Scientist: The target is the archaeal UPF0147 protein BTN85_0155: MSDDEKIEECTNILDKIINDNSIPKNIRRAAKNAKNELLSGEGDLTVRATNAISELNEVNDDPNIPIHARTEIWNAISILEGLTVED

The starting antibody Fv, with its heavy chain (HC) and light chain (LC) each numbered sequentially, is: VH: QVQLVQSGAEVRKPGASVTVSCKTSGYTSSFTVDVWVRQAPGQGLEWMGVISIYNSYTYFAQKFKGRVTLTRDTSTSTVFMELSSLRSDDTAIYYCARMTVPSSSDKDGKIENFWGQGTLVTVSS VL: DIVMTQSPLSLPVTPGEAASISCRSSQSLLFSNGNSLLDWYLQKPGQSPQLLIYLGSNRFTGVPHRFSGSGSGTEFTLKISRVEAEDVGVYYCMQSMKTITFGQGTKVEIK

Backbone model:
């Protein structure tokens, strides 16, 4: 999967979280911040992916996250980890 | 077709630890998790925790937090459940399961639900 | 934690008769799209649990049509229209809205 395909898949996952009003606001905000970091267009992709992971990790242990949203966050982090690896 | 194969029965003394392995084979779709559940003799199902299929992130039931560890060896597709400081009331059959936790957007999508055969852990002096 | 309460806990049935099992949650399981995050499992004697119904009312692949689920929010029902000998076992409801919790189980047995 190319970097562009990884970015697209990750943003699709993050958008599911962002647009789900049943998910608490702080978690939706973290997903939005992660998306904004990834798509900023400034700086190295590795750094942007690392920053996006950091945003998601701030909420990753929240007991109020529904199980399906945990799975989405974990999947997004896994994709972002693939973007932090340079040739 | 996903299959989950668990390690064999274990006997332990109180105060010891036990590790149960769960090897997964076959293709799985996105939005699944590996769930660990136990069942004491004559009792119902009790959830212990979940581990991501993508990485090593976990989340545990409060009752087991501090005593249970879930780890994944991705090279062998195996999850290990370790339960420490065993007591006699930890005697149970321990199950691993791989299941889709359904979201609203996937109501008509693929739903996966596969269970291991169970592993009896007996804690006795 | 969300507490799941099943009723009855024991259900002797005559083959060919209908059976009905209730499950009540301490909090709403209703998700934003109108689905409820409530599943039903059957554990036959000596076997691992198997999924019957997901999201309140959807039959899992291969599950006979005599099984149906209904309800929303906090009140749910599993019905078996004509009980067969192979339907004996313990039925569990399970929520995945927050953490995962099971009901106590309903043991269905032949009279």
């Amino acid at each position: 999967m190319s970097d562009d395909e990884k970015i697209e898949e990750c943003t699709n996952i993050l958008d599911k979280i962002i647009n789900d009003n049943s998910i608490p606001k702080n978690i939706r905000r973290a997903a939005k911040n992660a998306k904004n970091e990834l798509l900023s267009g400034e700086g190295d992709l590795t750094v942007r992916a690392t920053n996006a992971i950091s945003e998601l990790n701030e909420v990753n242990d929240d007991p109020n996250i529904p199980i399906h949203a945990r799975t989405e966050i974990w999947n997004a982090i896994s994709i972002l980890e693939g973007l932090t690896v340079e040739d | 077709q996903v299959q989950l194969v668990q390690s064999g029965a274990e006997v332990r003394k109180p105060g010891a630890s036990v590790t149960v392995s769960c090897k997964t084979s076959g293709y799985t779709s996105s939005f699944t998790v590996d769930v660990w559940v136990r069942q004491a003799p004559g009792q119902g199902l009790e959830w212990m925790g979940v581990i991501s299929i993508y990485n090593s992130y976990t989340y545990f039931a409060q009752k087991f937090k501090g005593r249970v560890t879930l780890t994944r060896d991705t090279s062998t597709s195996t999850v290990f459940m370790e339960l420490s400081s065993l007591r006699s009331d930890d005697t149970a059959i321990y199950y691993c399961a791989r299941m889709t936790v359904p979201s609203s957007s996937d109501k008509d999508g693929k739903i996966e639900n596969f269970w291991g055969q169970g592993t009896l852990v007996t804690v006795s002096s | 934690d969300i507490v799941m309460t099943q009723s009855p806990l024991s259900l002797p049935v005559t083959p060919g008769e209908a059976a009905s099992i209730s499950c009540r949650s301490s909090q709403s399981l209703l998700f934003s799209n109108g689905n409820s995050l409530l599943d039903w499992y059957l554990q036959k004697p000596g076997q691992s649990p198997q999924l019957l119904i997901y999201l309140g009312s959807n039959r899992f692949t291969g599950v006979p049509h005599r099984f149906s689920g209904s309800g929303s929010g906090t009140e749910f029902t599993l019905k078996i229209s004509r009980v067969e000998a192979e339907d004996v076992g313990v039925y569990y409801c399970m929520q995945s809205m927050k953490t995962i919790t099971f009901g106590q189980g309903t043991k269905v047995e032949i009279k």

Colleague: All structures and binding effects here are computed, and only experiments could confirm them.

Scientist: What happens with HC N55L, HC Y59R and LC S32R?

Colleague: HC Asn55 starts out hydrogen-bonded to the backbone of target Trp74, HC Tyr59 rests against target Arg70, and LC Ser32 hydrogen-bonds to target Asp20 while touching Ser22. Predicted affinity falls sharply. No reliable binding pose emerges, so the loss cannot be traced to any one substitution.

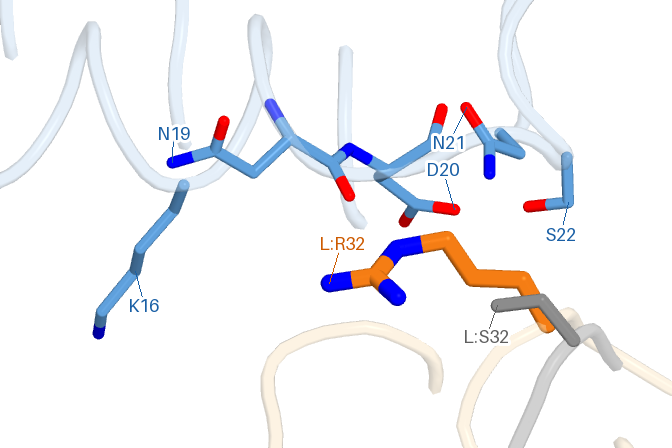
LC S32R is overlaid on the earlier pose near target Asp20 and Ser22, with the old side chain gray, the new one orange and target residues blue. In every panel, a dashed line is a polar contact in that particular model; a bond that most other predictions lack is treated as absent in the text.

Scientist: And HC Y54E and Y57F with LC S96T?

Colleague: HC Tyr54 lies against target Asn75 and Ser78. HC Tyr57 hydrogen-bonds to target Asn57 and contacts Asn60, Trp74 and Ile77, while LC Ser96 grazes target Ile67. Predicted affinity rises, and this mutant becomes the incumbent, the design that further substitutions build on.

LC Thr96 nestles against target Ile67, and their backbones form a hydrogen bond. HC Phe57 keeps target Trp74 and Ile77, nonpolar partners that suit its ring, whereas HC Glu54 only brushes target Asn75. HC Asn55 now hydrogen-bonds to that asparagine and leans on target Trp74, which HC Val33 and Val50 release, and HC Tyr59 reaches target Asp61. The closer fit at target Ile67 may help, though the three substitutions share the credit.

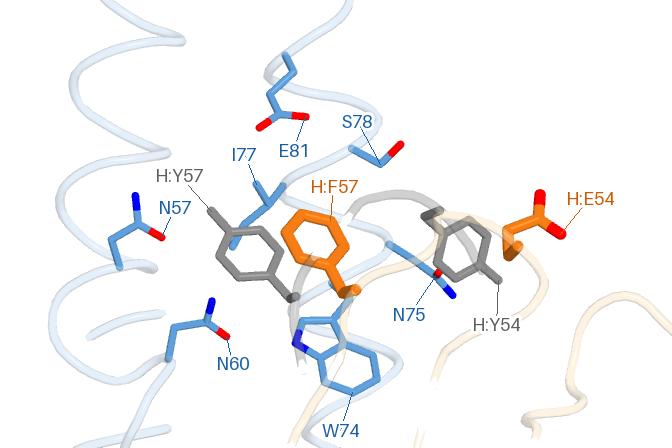
HC Y57F and Y54E are shown with target Asn57, Trp74, Asn75, Ile77 and Ser78.

Scientist: What about HC V101I and P102E plus LC L37A?

Colleague: HC Val101 contacts target Ile67 and His68. HC Pro102 and LC Leu37 both skim that histidine, and the leucine also skims target Pro66. Predicted affinity is much lower, with no dependable pose. This patch may be sensitive to shape or charge, but the effects cannot be separated.

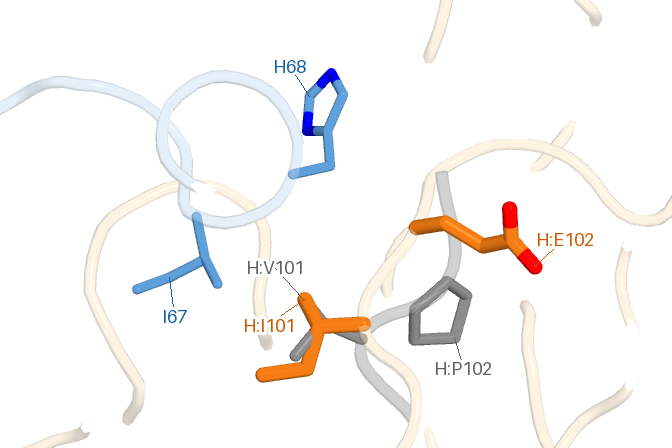
HC V101I and P102E appear beside target Ile67 and His68.

Scientist: How do LC M97Y and T99W fare?

Colleague: Both positions, in the third LC binding loop, make only light contact: Met97 with target Ser22 and Asn64 through Pro66, Thr99 with target Pro63, Ile65 and Ile67. The pair brings a large fall in predicted affinity. The pose is uncertain, but two bulky rings may not fit against this target loop.

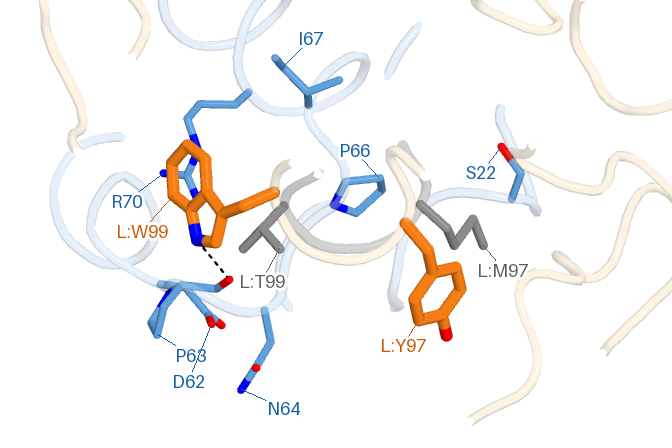
LC M97Y and T99W are drawn with target Ser22, Pro63, Asn64, Pro66 and Ile67.

Scientist: Suppose we combine HC S52T, HC Y59T and LC F31M?

Colleague: HC Ser52 sits against target Trp74, HC Tyr59 spans target Asp61, Arg70 and Trp74, and LC Phe31 covers target Asp20, Ser22 and His68. Predicted affinity falls far below the incumbent's, and the antibody cannot be placed with confidence. Altering two neighbours of the target tryptophan could be responsible.

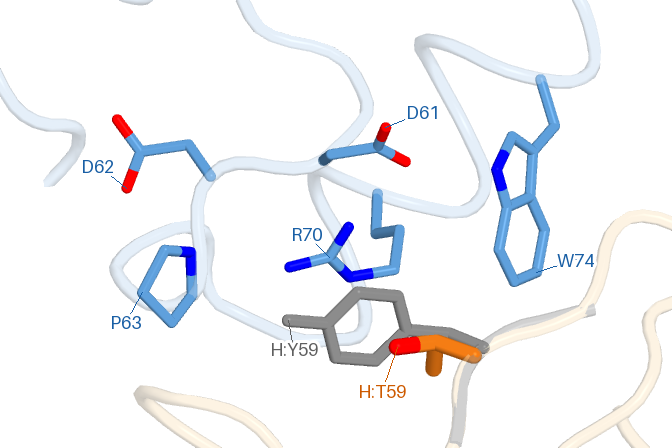
HC Y59T is overlaid on the earlier pose beside target Asp61, Arg70 and Trp74.

Scientist: What do HC F57W and LC K98E do?

Colleague: HC Phe57 rests on target Trp74 and Ile77, and LC Lys98 touches and hydrogen-bonds to target Asn64. This mutant has much lower predicted affinity and no trustworthy pose. The larger ring might crowd its site, or the glutamate might be repelled by target Asp61 and Asp62.

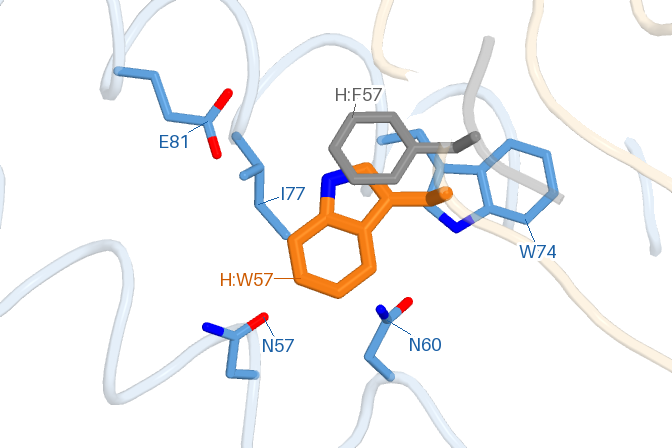
HC F57W is shown with target Asn57, Asn60, Trp74 and Ile77.

Scientist: And HC S52G together with HC Y59R?

Colleague: Both original residues contact target Trp74, and the tyrosine also meets target Asp61 and Arg70. Predicted affinity falls steeply. Without a credible pose, I can only suggest that the tryptophan loses support while the new arginine brings a like charge near target Arg70.

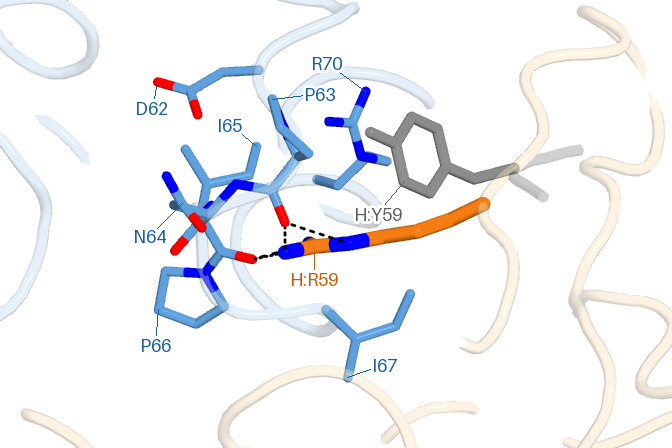
HC Y59R appears with target Asp62, Pro63, Ile67 and Arg70.

Scientist: What comes of HC S105G with LC F31I?

Colleague: HC Ser105 has no consistent target contact, while LC Phe31 lies across target Asp20, Ser22 and His68. Predicted affinity is higher, so both substitutions enter the incumbent. LC Ile31 retains target Ser22 and His68, and LC Leu37 settles against that histidine. A smaller hydrophobic side chain may let the first LC loop fit better. HC Gly105 still makes no steady contact, though it could affect its own loop's shape.

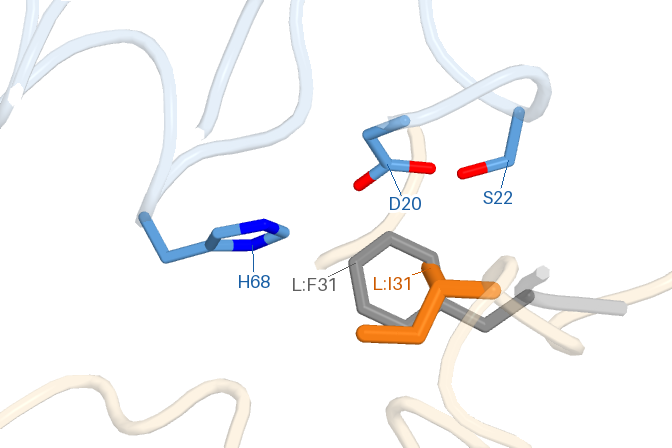
LC F31I is drawn beside target Asp20, Ser22 and His68.

Scientist: What about LC K98G alone?

Colleague: In the incumbent, LC Lys98 leans on target Asn64. Predicted affinity rises, making this the new incumbent. The glycine itself only grazes target Pro63 and Ile65. However, LC Thr99 now lies against target Pro63 with a hydrogen bond between their backbones, and HC Tyr59 hydrogen-bonds to the backbone of target Asp61. Glycine allows backbone angles that other residues resist, which probably helps its neighbours meet the target loop.

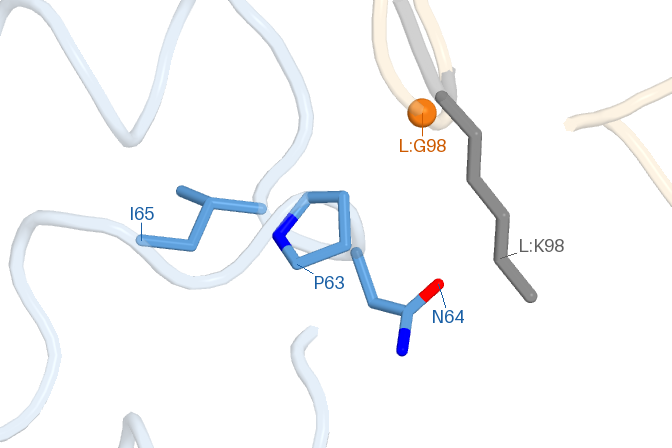
LC K98G is shown with target Pro63, Asn64 and Ile65.

Scientist: How about two leucines, HC N55L and V101L?

Colleague: HC Asn55 hydrogen-bonds to target Asn75 and contacts Trp74 and Ser78, while HC Val101 touches target Ile67. The result is far lower predicted affinity, with the pose unresolved. A leucine side chain cannot hydrogen-bond, which may matter at HC position 55, but extra length at HC position 101 could also contribute.

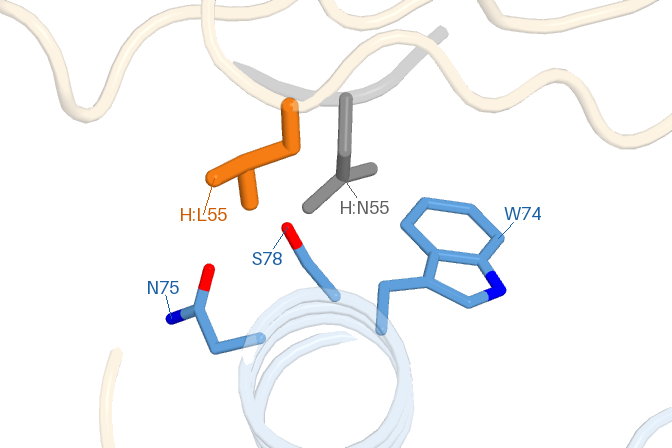
HC N55L appears near target Trp74, Asn75 and Ser78.

Scientist: And LC L37F with LC T96V?

Colleague: LC Leu37 contacts target His68, and LC Thr96 holds target Ile67 through packing and a backbone hydrogen bond. Predicted affinity falls a long way. Yet both new residues keep those interactions. HC Ser103 loses target His68 and HC Val101 gains target Thr71, but the contacts do not explain so large a loss.

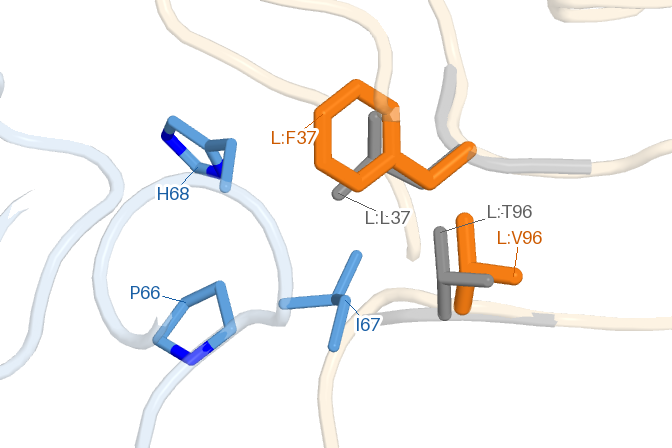
LC T96V and L37F are drawn with target Pro66, Ile67 and His68.

Scientist: What happens with HC Y59D, HC V101T and LC T96Y?

Colleague: HC Tyr59 hydrogen-bonds to the backbone of target Asp61 and lies along Asp61, Arg70 and Trp74. HC Val101 and LC Thr96 both engage target Ile67. Predicted affinity is lower, and the pose shifts.

HC Asp59 forms a salt bridge with target Arg70 and touches Ile67 and Trp74. HC Thr101 meets target Thr71 and hydrogen-bonds to Asn75, and HC Phe31 and Val50 gain contacts too. But LC Tyr96 loses the backbone bond, and HC Asn55 loses its partners. The new interactions apparently fail to repay those given up.

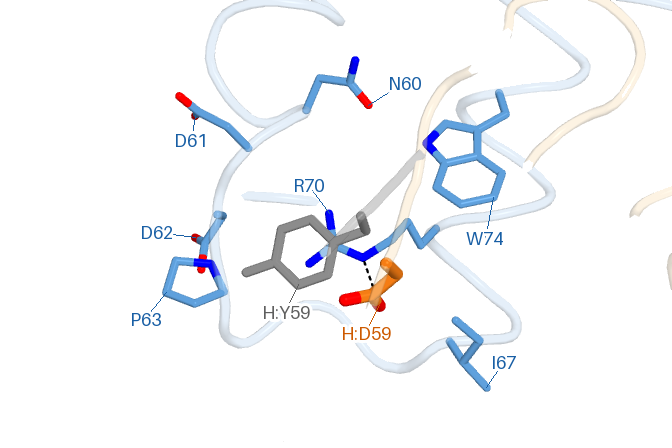
HC Y59D is shown among target Asp61, Ile67, Arg70 and Trp74.

Scientist: What if HC Y59D comes with LC S32D and L37I instead?

Colleague: HC Tyr59 again bridges target Asp61, Arg70 and Trp74, LC Ser32 hydrogen-bonds to target Asp20, and LC Leu37 touches target His68. Here predicted affinity is much lower. The salt bridge to target Arg70 forms in a shifted pose, but LC Asp32 merely brushes target Asn21, and LC Ile37 scarcely reaches target His68. LC Met97 and Thr99 let go of target Pro66 and Pro63, respectively. Repulsion between LC Asp32 and target Asp20 is a plausible contributor.

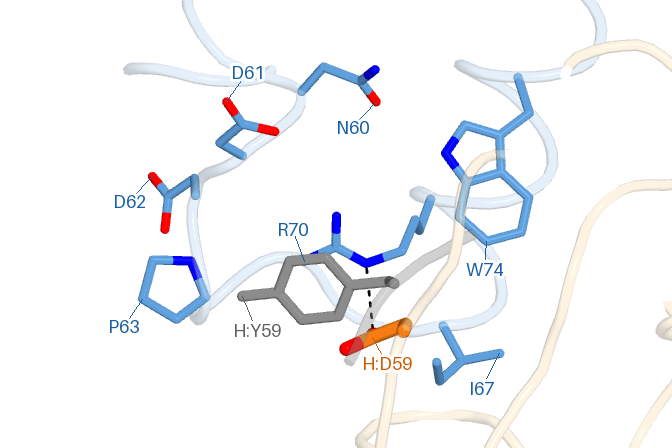
HC Y59D appears with target Asp61, Pro63, Arg70 and Trp74.

Scientist: What does HC S52G do by itself?

Colleague: The serine sits against target Trp74. Without it, predicted affinity falls. Glycine hardly reaches the ring, and HC Asn55 loses its packing against target Trp74 and Ser78. This small side chain therefore seems to support a neighbour in the second HC loop as well as making its own contact.

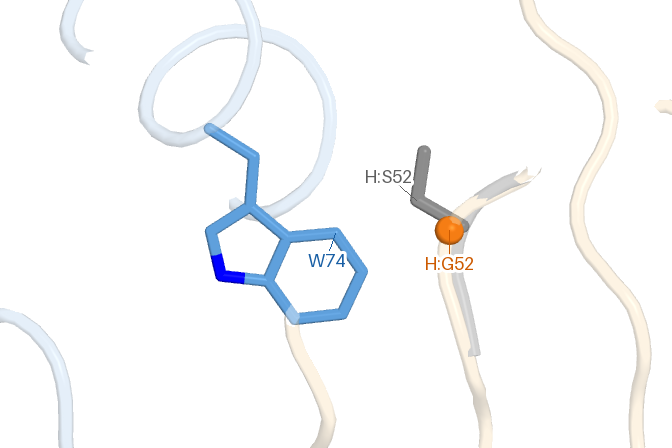
HC S52G is drawn beside target Trp74.

Scientist: And HC N55D paired with HC Y59R?

Colleague: HC Asn55 hydrogen-bonds to target Asn75, HC Tyr59 to the backbone of target Asp61, and both flank target Trp74. Predicted affinity falls heavily, leaving no convincing pose. Charged groups may be poor replacements for these neutral partners, although HC Y59R has not appeared on its own.

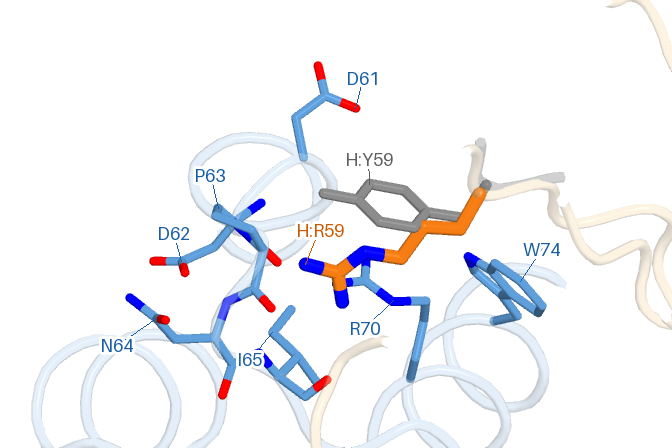
HC Y59R is overlaid on the earlier pose near target Asp61, Arg70 and Trp74.

Scientist: What about HC Y59T alone?

Colleague: The tyrosine reaches across target Arg70 and Trp74 and bonds to the backbone of target Asp61. With threonine, predicted affinity is far lower, and no pose is secure. Threonine keeps a hydroxyl but probably lacks the reach and flat surface to serve all three partners. This also suggests that it contributed to the earlier loss alongside HC S52T and LC F31M.

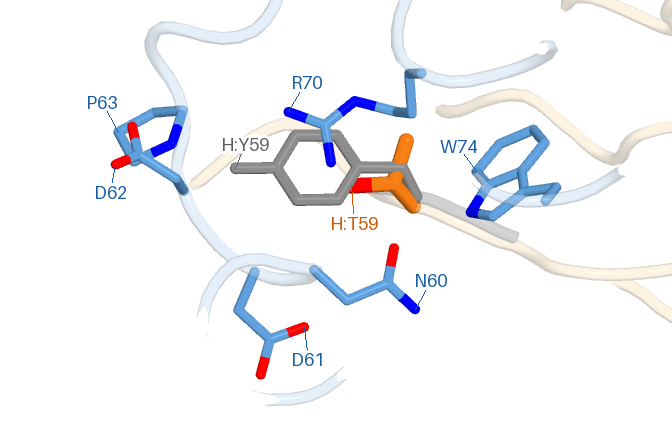
HC Y59T is superimposed on the earlier pose with target Asp61, Arg70 and Trp74.

Scientist: And LC T96S, which restores the starting residue?

Colleague: LC Thr96 packs against target Ile67, with their backbones hydrogen-bonded. The reversion gives much lower predicted affinity. Serine keeps both interactions, but HC Val101 and LC Ile100 lose target Ile67, while HC Val101 picks up target Thr71 and LC Met97 picks up target Ser22. Threonine's extra methyl group may organize the hydrophobic cluster around that target isoleucine.

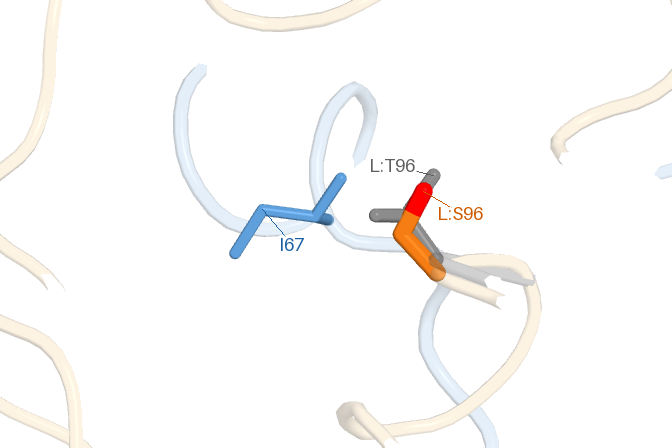
LC T96S is shown next to target Ile67.

Scientist: Which design comes out best overall?

Colleague: The incumbent carrying HC Y54E, Y57F and S105G with LC F31I, S96T and K98G. Its predicted affinity is far higher than the starting antibody's, and its interface is modelled with confidence: VH: QVQLVQSGAEVRKPGASVTVSCKTSGYTSSFTVDVWVRQAPGQGLEWMGVISIENSFTYFAQKFKGRVTLTRDTSTSTVFMELSSLRSDDTAIYYCARMTVPSSGDKDGKIENFWGQGTLVTVSS VL: DIVMTQSPLSLPVTPGEAASISCRSSQSLLISNGNSLLDWYLQKPGQSPQLLIYLGSNRFTGVPHRFSGSGSGTEFTLKISRVEAEDVGVYYCMQTMGTITFGQGTKVEIK

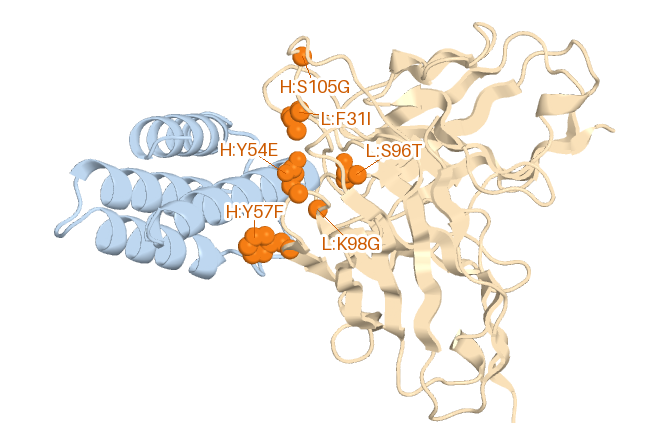
The whole final complex has the target in pale blue, the binder in pale orange and the side chains that differ from the start as orange spheres.

Scientist: So what does this target want from a binder?

Colleague: Around target Trp74, the predictions favor a small serine at HC 52, a neutral hydrogen-bonding asparagine at HC 55, phenylalanine at HC 57, and tyrosine at HC 59, long enough to reach target Asp61. Around target Ile67, they favor compact, branched side chains: LC Thr96, LC Ile100 and HC Val101. Glycine at LC 98 appears to let LC Thr99 pair with the backbone of target Pro63, while LC Met97 covers target Pro66.

Elsewhere, LC Ile31 meets target Ser22, LC Ser32 offers target Asp20 a hydrogen bond, and LC Leu37 and HC Ser103 flank target His68. The evidence is clearest at HC 52, HC 59, LC 96 and LC 98, where single substitutions isolate the effect.

The predictions disfavor trimming HC Ser52 or LC Thr96 and replacing HC Tyr59, even in mutants that gain a salt bridge. Less certainly, they argue against bulky rings in the third LC loop and an acidic residue facing target Asp20.